# Designing a nanobody against a sigma-54 modulation protein

A tyrosine stands out from a glutamate-rich helix at the site studied here, on the sigma-54 modulation protein of Flavobacteriaceae. The binder is a nanobody (VHH). Every structure and every effect on binding below comes from computation, not measurement.

Target sequence: MIIEKNMKTNIQFVQMPTSETMKIYVQERLDKLFKKYDWIIRADVFFKKENDPKGKGKICDVELSLPGPKIYATSNAEKFEMAFKETLNDLEKQLKKRKQEMKPYI

Starting nanobody: EVQLVESGGGLVQAGGSLRLSCAASGFTFSDSFMGWYRQAPGKQRVVVASISDSGWTYYANSVKGRFTISRDNAKNTVYLQMNSLKPEDTAVYYCARLNIDNDEEPLSWGQGTQVTVSS

Here is the predicted structure of the unmutated complex.
């Protein structure tokens, strides 16, 4: 199986400057996920910022395109790294469930 | 305490090569993103290259194909191999421990090493 760089991943920074460090961090973690669940078609990642008096407001939304219905998750945290990790953990729980529903013959 | 100690800078003729080293301590090096920044006289400090904990790299357009960042986790050291040096590469080069959330605010800086490229 050949996985081409950036063909499976779209990363957007909504009304905020782009970050090469965040792009690399995200891409590496998604590449590991793609290897583990090689039936993932595409990931769309959105980083958003909101004012939050409690110190949160770093939001990461991720949508995964799969065979069948898409899945998505969102997290709001004090840091984008934390938001992405939480979102990814949620998506992996959903991926595990979808994998159990995809029964191979034999 | 976090320490980043650069070495390998110096004076070199245009077209020449230098290899910078950065010895790191006081944090888990193998889990960290590391980078090289440079600051030319009268200019802002800018990213030159970065390397993730697993070896993914980024290069500024001005150095692509000429510079190579690498890491040796056994030695807690990050390197910058600089080939085909130009006078425009003259700067103080800084090793940095990167901040995932903010490229402009690394978690730690080294003291810097001067690189001077003569024409």
């Amino acid at each position: 199986m050949i996985i081409e760089k950036n063909m499976k991943t779209n990363i957007q920074f909504v009304q905020m400057p782009t970050s090469e460090t965040m792009k690399i961090y995200v891409q590496e973690r998604l590449d590991k996920l793609f290897k583990k669940y090689d039936w993932i078609i595409r990931a769309d990642v959105f980083f958003k910022k909101e004012n939050d008096p409690k110190g949160k407001g770093k939001i990461c939304d991720v949508e995964l395109s799969l065979p069948g219905p898409k899945i998505y998750a969102t997290s709001n945290a004090e840091k984008f790294e934390m938001a992405f990790k939480e979102t990814l953990n949620d998506l992996e729980k959903q991926l595990k469930k979808r994998k159990q529903e995809m029964k191979p013959y034999i | 305490e976090v320490q980043l100690v650069e070495s390998g800078g110096g004076l070199v003729q245009a077209g020449g090569s230098l290899r910078l080293s950065c010895a790191a301590s006081g944090f888990t090096f193998s889990d960290s993103f590391m980078g090289w920044y440079r600051q030319a006289p009268g200019k802002q400090r800018v990213v030159v290259a970065s390397i993730s904990d697993s070896g993914w790299t980024y290069y500024a357009n001005s150095v692509k194909g000429r510079f190579t960042i690498s890491r040796d986790n056994a030695k807690n050291t990050v390197y910058l191999q600089m080939n085909s040096l130009k006078p425009e590469d003259t700067a103080v080069y800084y090793c940095a421990r990167l901040n995932i959330d903010n490229d402009e605010e690394p978690l730690s800086w080294g003291q810097g090493t001067q690189v001077t490229v003569s024409s």

Numbering runs sequentially along each chain, without an antibody scheme. The tyrosine, Y25, shares its target helix with E20, T21, I24 and E28, while F80 and E81 begin a neighbouring helix. Each candidate makes one substitution in the binder and is compared with the best design so far.

## CDR2 along the helix

What does W56S do in CDR2?

Result: It is predicted to boost binding and is carried forward. The tryptophan lies against target Q27, E28 and D31, whereas serine hydrogen-bonds to E28, as binder S52 and S54 already do. A small hydroxyl probably suits this acidic patch better than a bulky ring.

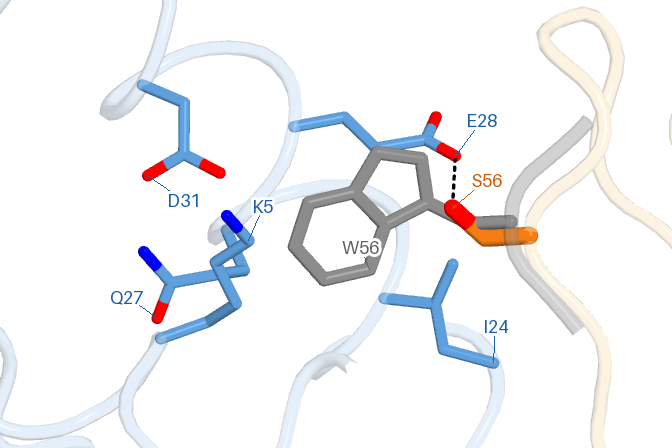
W56S near target Q27, E28 and D31, with the old side chain gray, the new one orange and target residues blue. Dashes in these pictures mark polar contacts in a single prediction; the text goes by what most predictions agree on, which may be fewer bonds.

How does S50I, earlier in CDR2, fare?

Result: This candidate is predicted to bind better and becomes the best design so far. Serine has no lasting contact, but isoleucine reaches target E20 and I24. The added nonpolar packing appears to outweigh a lost salt bridge between binder D53 and target R29.

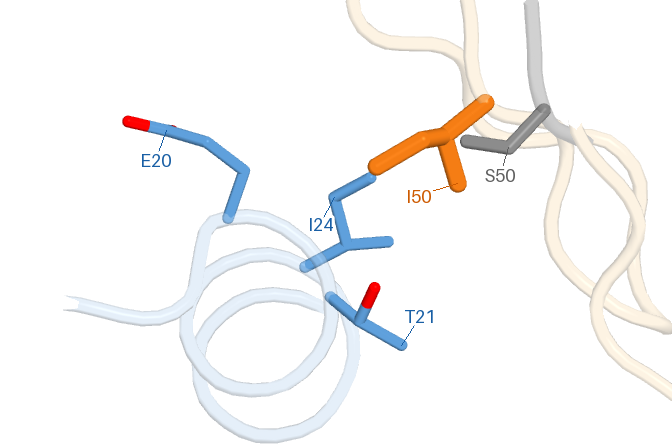
S50I beside target E20, T21 and I24.

## CDR3 at the neighbouring helix

What happens with D101F in CDR3?

Result: The substitution is predicted to diminish binding. Aspartate rests against target K79 and F80 and hydrogen-bonds to the backbone of F80 and E81. Phenylalanine touches target M22, Y25, F80 and E81, but this packing apparently cannot replace those bonds.

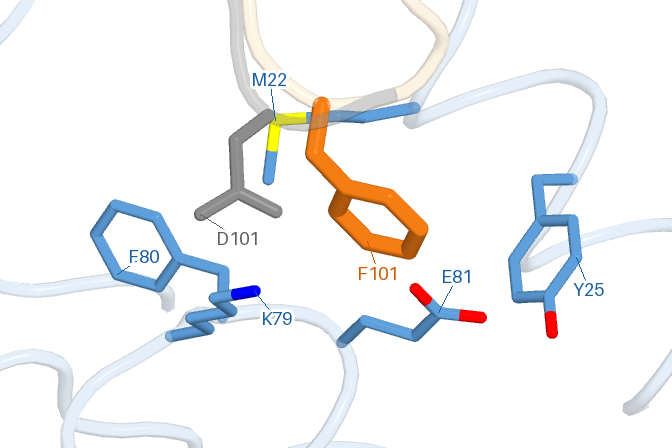
D101F among target M22, Y25, K79, F80 and E81.

What if D101R reverses the charge?

Result: The candidate is a far poorer predicted binder. Aspartate sits near the like charge of target E81, and arginine turns that pairing into a salt bridge. However, it loses both bonds to the target backbone and approaches the positive K79, while binder D103 loses a hydrogen bond to target T21. The salt bridge seems a poor exchange.

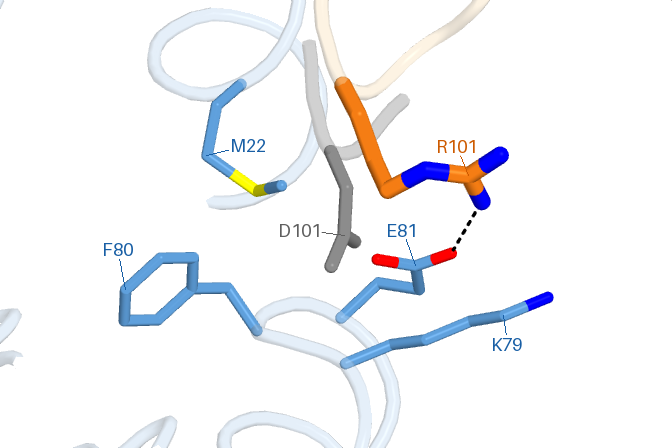
D101R near target K79, F80 and E81.

## The helix face from E20 to Y25

Does the larger ring of Y58W matter in CDR2?

Result: Predicted binding is about the same, so Y58 stays. Both rings lean on target E20, and the hydrogen bond that tryptophan adds to it brings no evident gain.

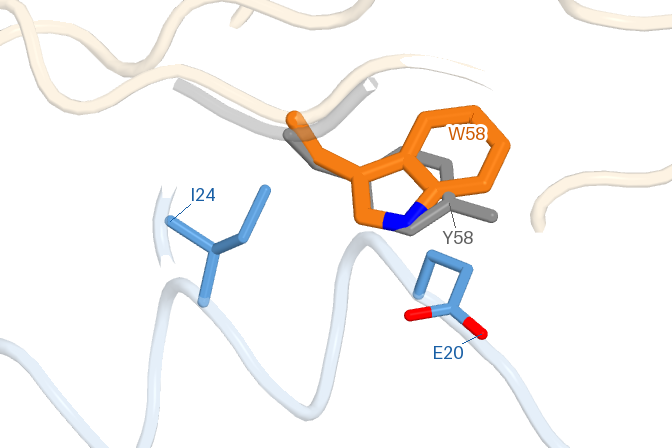
Y58W beside target E20 and I24.

What does I100F do in CDR3?

Result: This candidate is predicted to bind worse. Isoleucine sits against target Y25 and E81. Phenylalanine keeps both, adds T21 and bonds through its backbone to target S19. These contacts do not explain the decline.

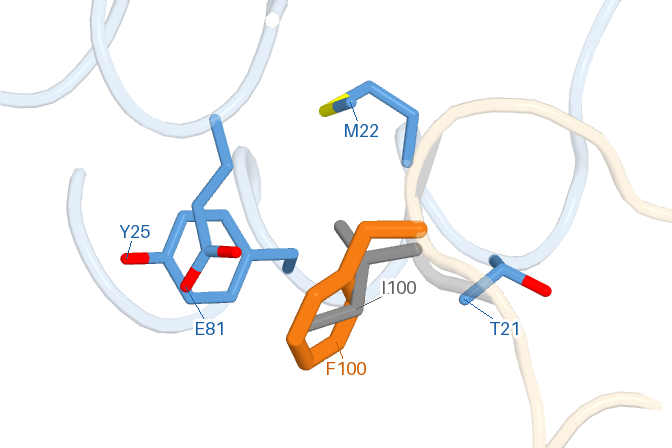
I100F among target T21, M22, Y25 and E81.

How does F33S in CDR1 compare?

Result: It is predicted to diminish binding greatly. The phenyl ring covers target T21, I24 and Y25, while serine makes no stable contact. Losing this cover probably removes the nonpolar centre of the interface.

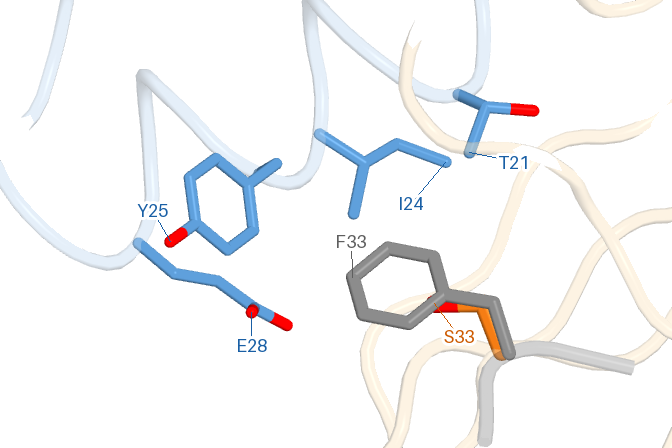
F33S facing target T21, I24, Y25 and E28.

## Around S19 and the target's N-terminus

What follows from D103F in CDR3?

Result: The candidate is predicted to bind far worse. Aspartate hydrogen-bonds to target S19 and T21 and to the backbone of E20 and T21, where the helix begins. Phenylalanine instead lies against target F13, M16, S19 and F80, and binder I100 loses touch with target E81. The polar network seems worth much more than the new packing.

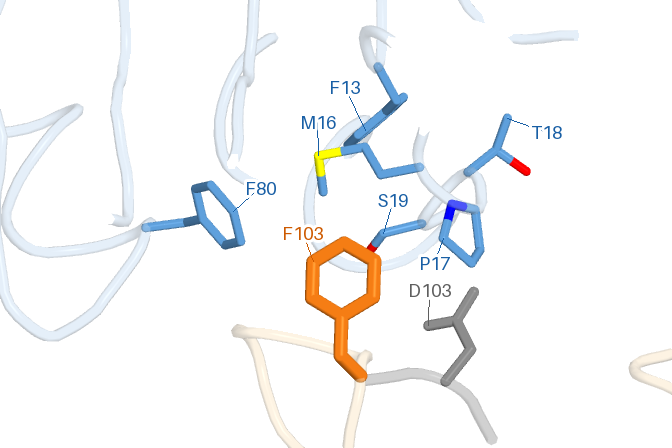
D103F near target F13, M16, S19 and F80, with the old binder laid onto the new pose.

And a positive charge, with D103K?

Result: This is a poorer predicted binder. Lysine touches only target T21 and keeps none of aspartate's hydrogen bonds, which likely accounts for the drop. Binder F33 also loses contact with T21, although binder D53 regains its salt bridge to target R29.

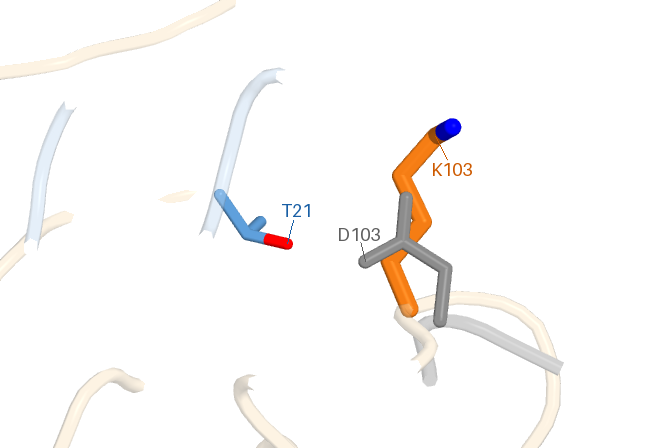
D103K beside target T21, with the old binder laid onto the new pose.

What does T57V change in CDR2?

Result: Predicted binding is essentially unchanged, and T57 is retained. Threonine only grazes target I24, and valine meets I2 near the target's N-terminus. Neither contact appears important.

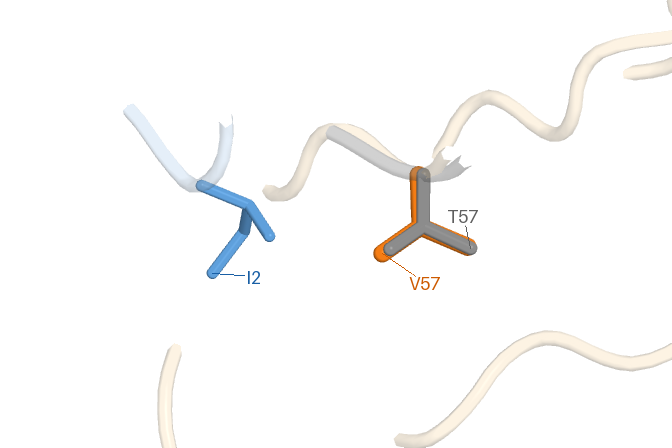
T57V beside target I2.

## CDR3 between the helix ends

How does N102Y fare?

Result: The substitution is predicted to diminish binding. Asparagine has no persistent partner, whereas tyrosine contacts target F13, M16, P17, S19 and F80 and bonds to the P17 backbone. Meanwhile binder L98 loses its packing with target T21, and binder D101 with target F80. The ring may gain its contacts at its neighbours' expense.

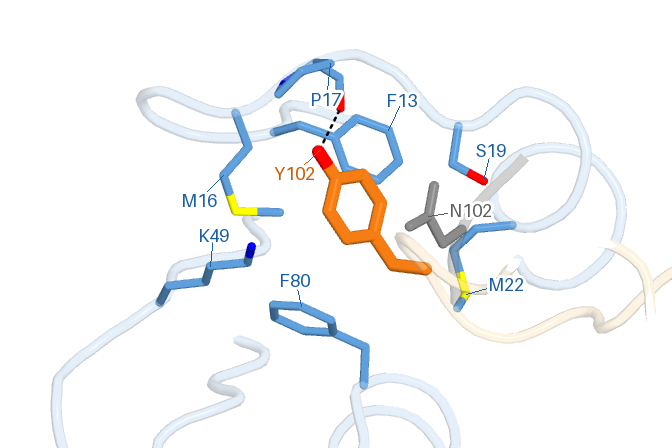
N102Y among target F13, M16, P17, S19 and F80.

What if D101Q puts in a neutral amide?

Result: The candidate is predicted to bind much worse. Glutamine still touches target K79 and F80 and bonds to the F80 backbone. The bond to the E81 backbone disappears, as does binder I100's contact with E81. Backbone NH groups at the start of a helix need acceptors, and a short carboxylate probably caps them better.

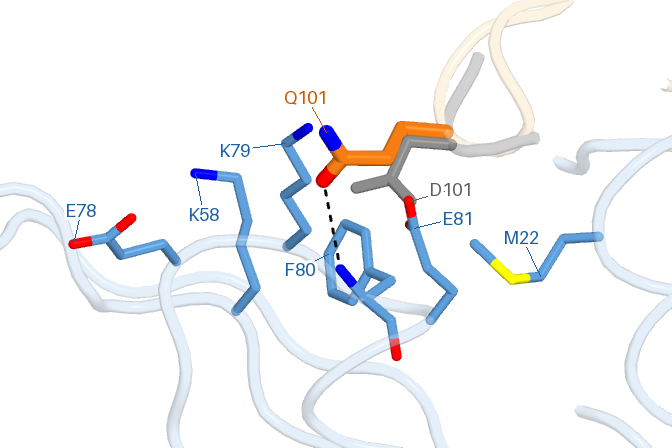
D101Q near target K79, F80 and E81.

What does D101K do at the same spot?

Result: It gives a far poorer predicted binder. The complex cannot be modelled reliably, so lysine's contacts are unknown. Its amine cannot accept the backbone hydrogen bonds that aspartate does, which fits the capping interpretation.

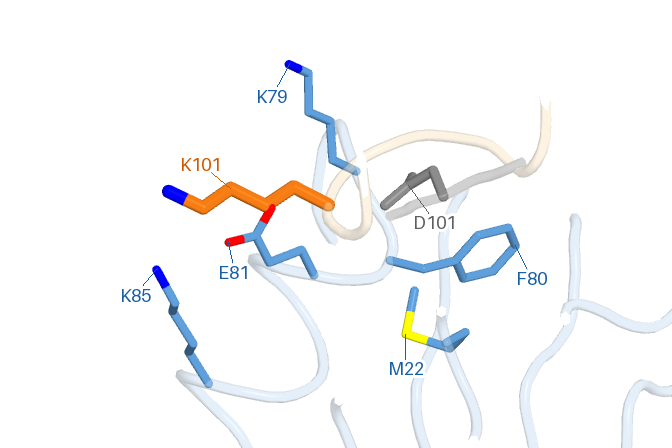
D101K near target K79, F80 and E81, with the variant laid onto the earlier design's pose.

How does D103H compare?

Result: It is predicted to boost binding and joins W56S and S50I in the best design so far. Like aspartate, histidine bonds to the backbone of target E20. It also nestles against S19, E20 and T21, and its own backbone bonds to S19 and T21. Target T21 gains hydrogen bonds from the backbones of binder N99 and I100, plus packing from I50. Histidine seems to preserve the polar attachment while seating the loop more closely.

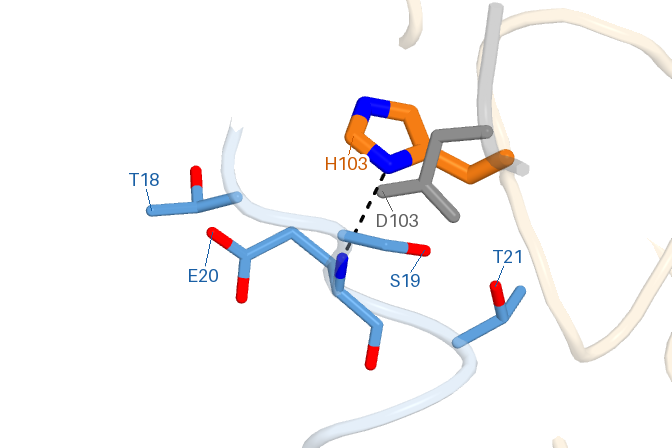
D103H beside target T18, S19, E20 and T21.

What about N102D next door?

Result: This candidate is predicted to bind worse. Both residues merely brush target S19 and T21, so the contacts offer no explanation. Extra negative charge near an acidic surface is one possibility.

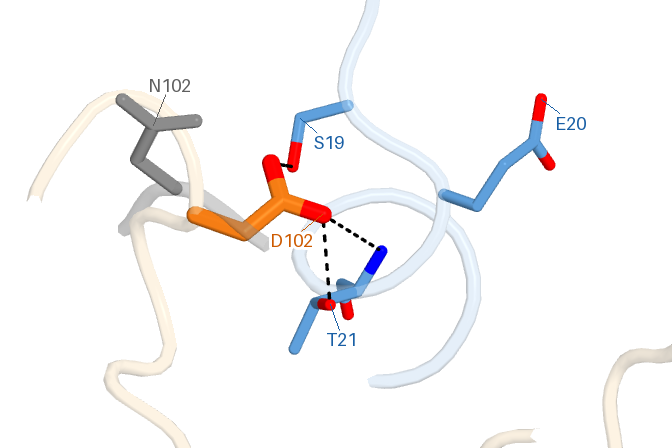
N102D near target S19, E20 and T21.

## The helix face from I24 to D31

What happens with S56M in CDR2?

Result: The candidate is a poorer predicted binder. Serine both touches target E28 and hydrogen-bonds to it. Methionine lies along target I24 and E28 without that bond, which suggests that the hydroxyl matters more than added surface.

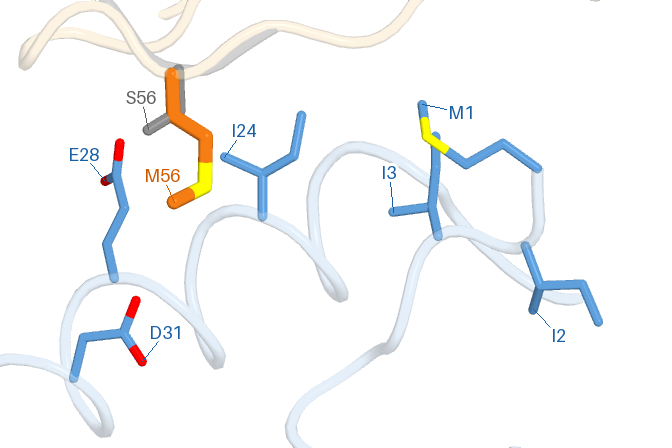
S56M near target I24, E28 and D31.

How does S56R fare beside the same acidic residues?

Result: It is predicted to diminish binding. Arginine stretches across target I24, Q27 and E28 and forms a salt bridge with D31. Like tryptophan and methionine, it lacks serine's hydrogen bond to E28, and complementary charge apparently does not compensate.

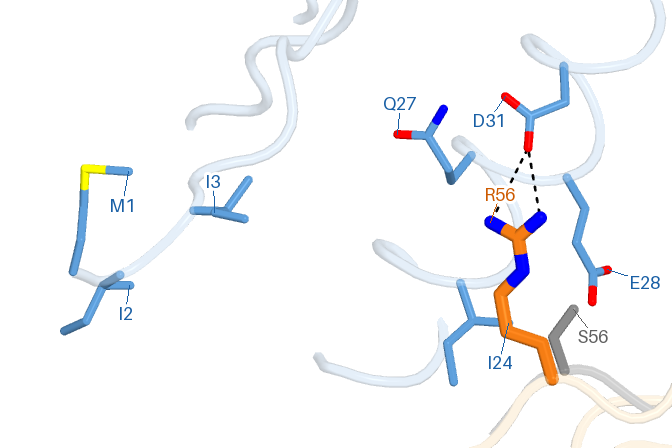
S56R near target I24, Q27, E28 and D31.

What does F33A do in CDR1?

Result: This candidate is predicted to bind far worse. Alanine keeps none of the ring's contacts with target T21, I24 and Y25. Since serine behaves similarly, the likely cause is lost bulk, whatever the polarity of the replacement.

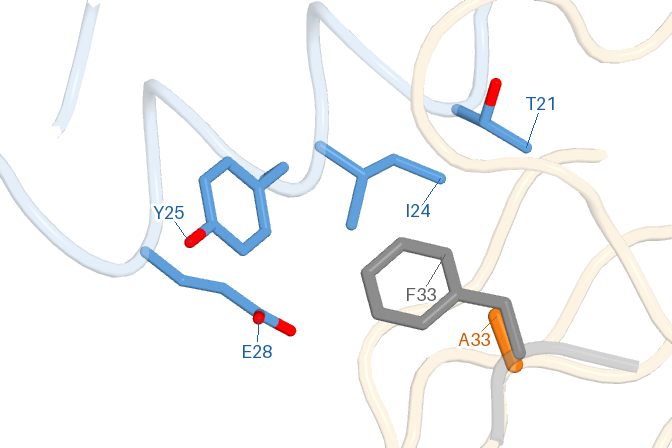
F33A facing target T21, I24, Y25 and E28.

## The whole interface

The best design overall combines S50I, W56S and D103H. It is predicted to bind far better than the starting nanobody, and its interface is modelled with confidence.

Final nanobody: EVQLVESGGGLVQAGGSLRLSCAASGFTFSDSFMGWYRQAPGKQRVVVAIISDSGSTYYANSVKGRFTISRDNAKNTVYLQMNSLKPEDTAVYYCARLNIDNHEEPLSWGQGTQVTVSS

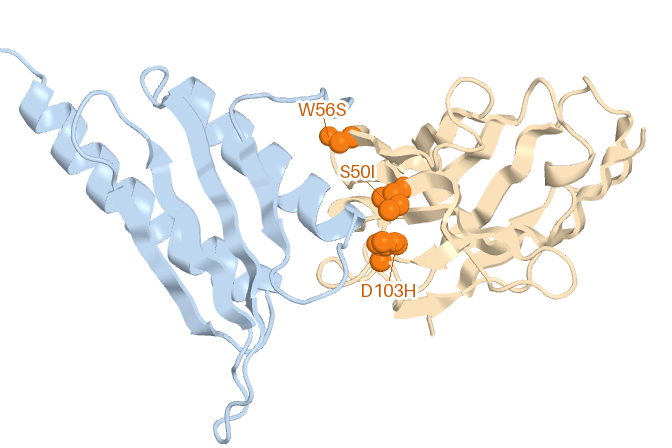
The final complex, with the target pale blue, the binder pale orange and the side chains from S50I, W56S and D103H as orange spheres.

The predictions favor a binder that covers target T21, I24 and Y25 with nonpolar side chains: a large ring at binder position 33 and isoleucines at 50 and 100. Beside target E28 they favor small hydrogen-bond donors, with serine at 56 joining S52 and S54. At the starts of the two helices they favor hydrogen bonds to the target backbone, from aspartate at 101 to F80 and E81, and from histidine at 103 to E20.

They argue against shrinking binder F33, replacing D101, placing long side chains at 56, or using phenylalanine at 100, tyrosine or aspartate at 102, or phenylalanine or lysine at 103. On this target, extra packing or a new salt bridge is not predicted to repay the loss of a well-placed hydrogen bond.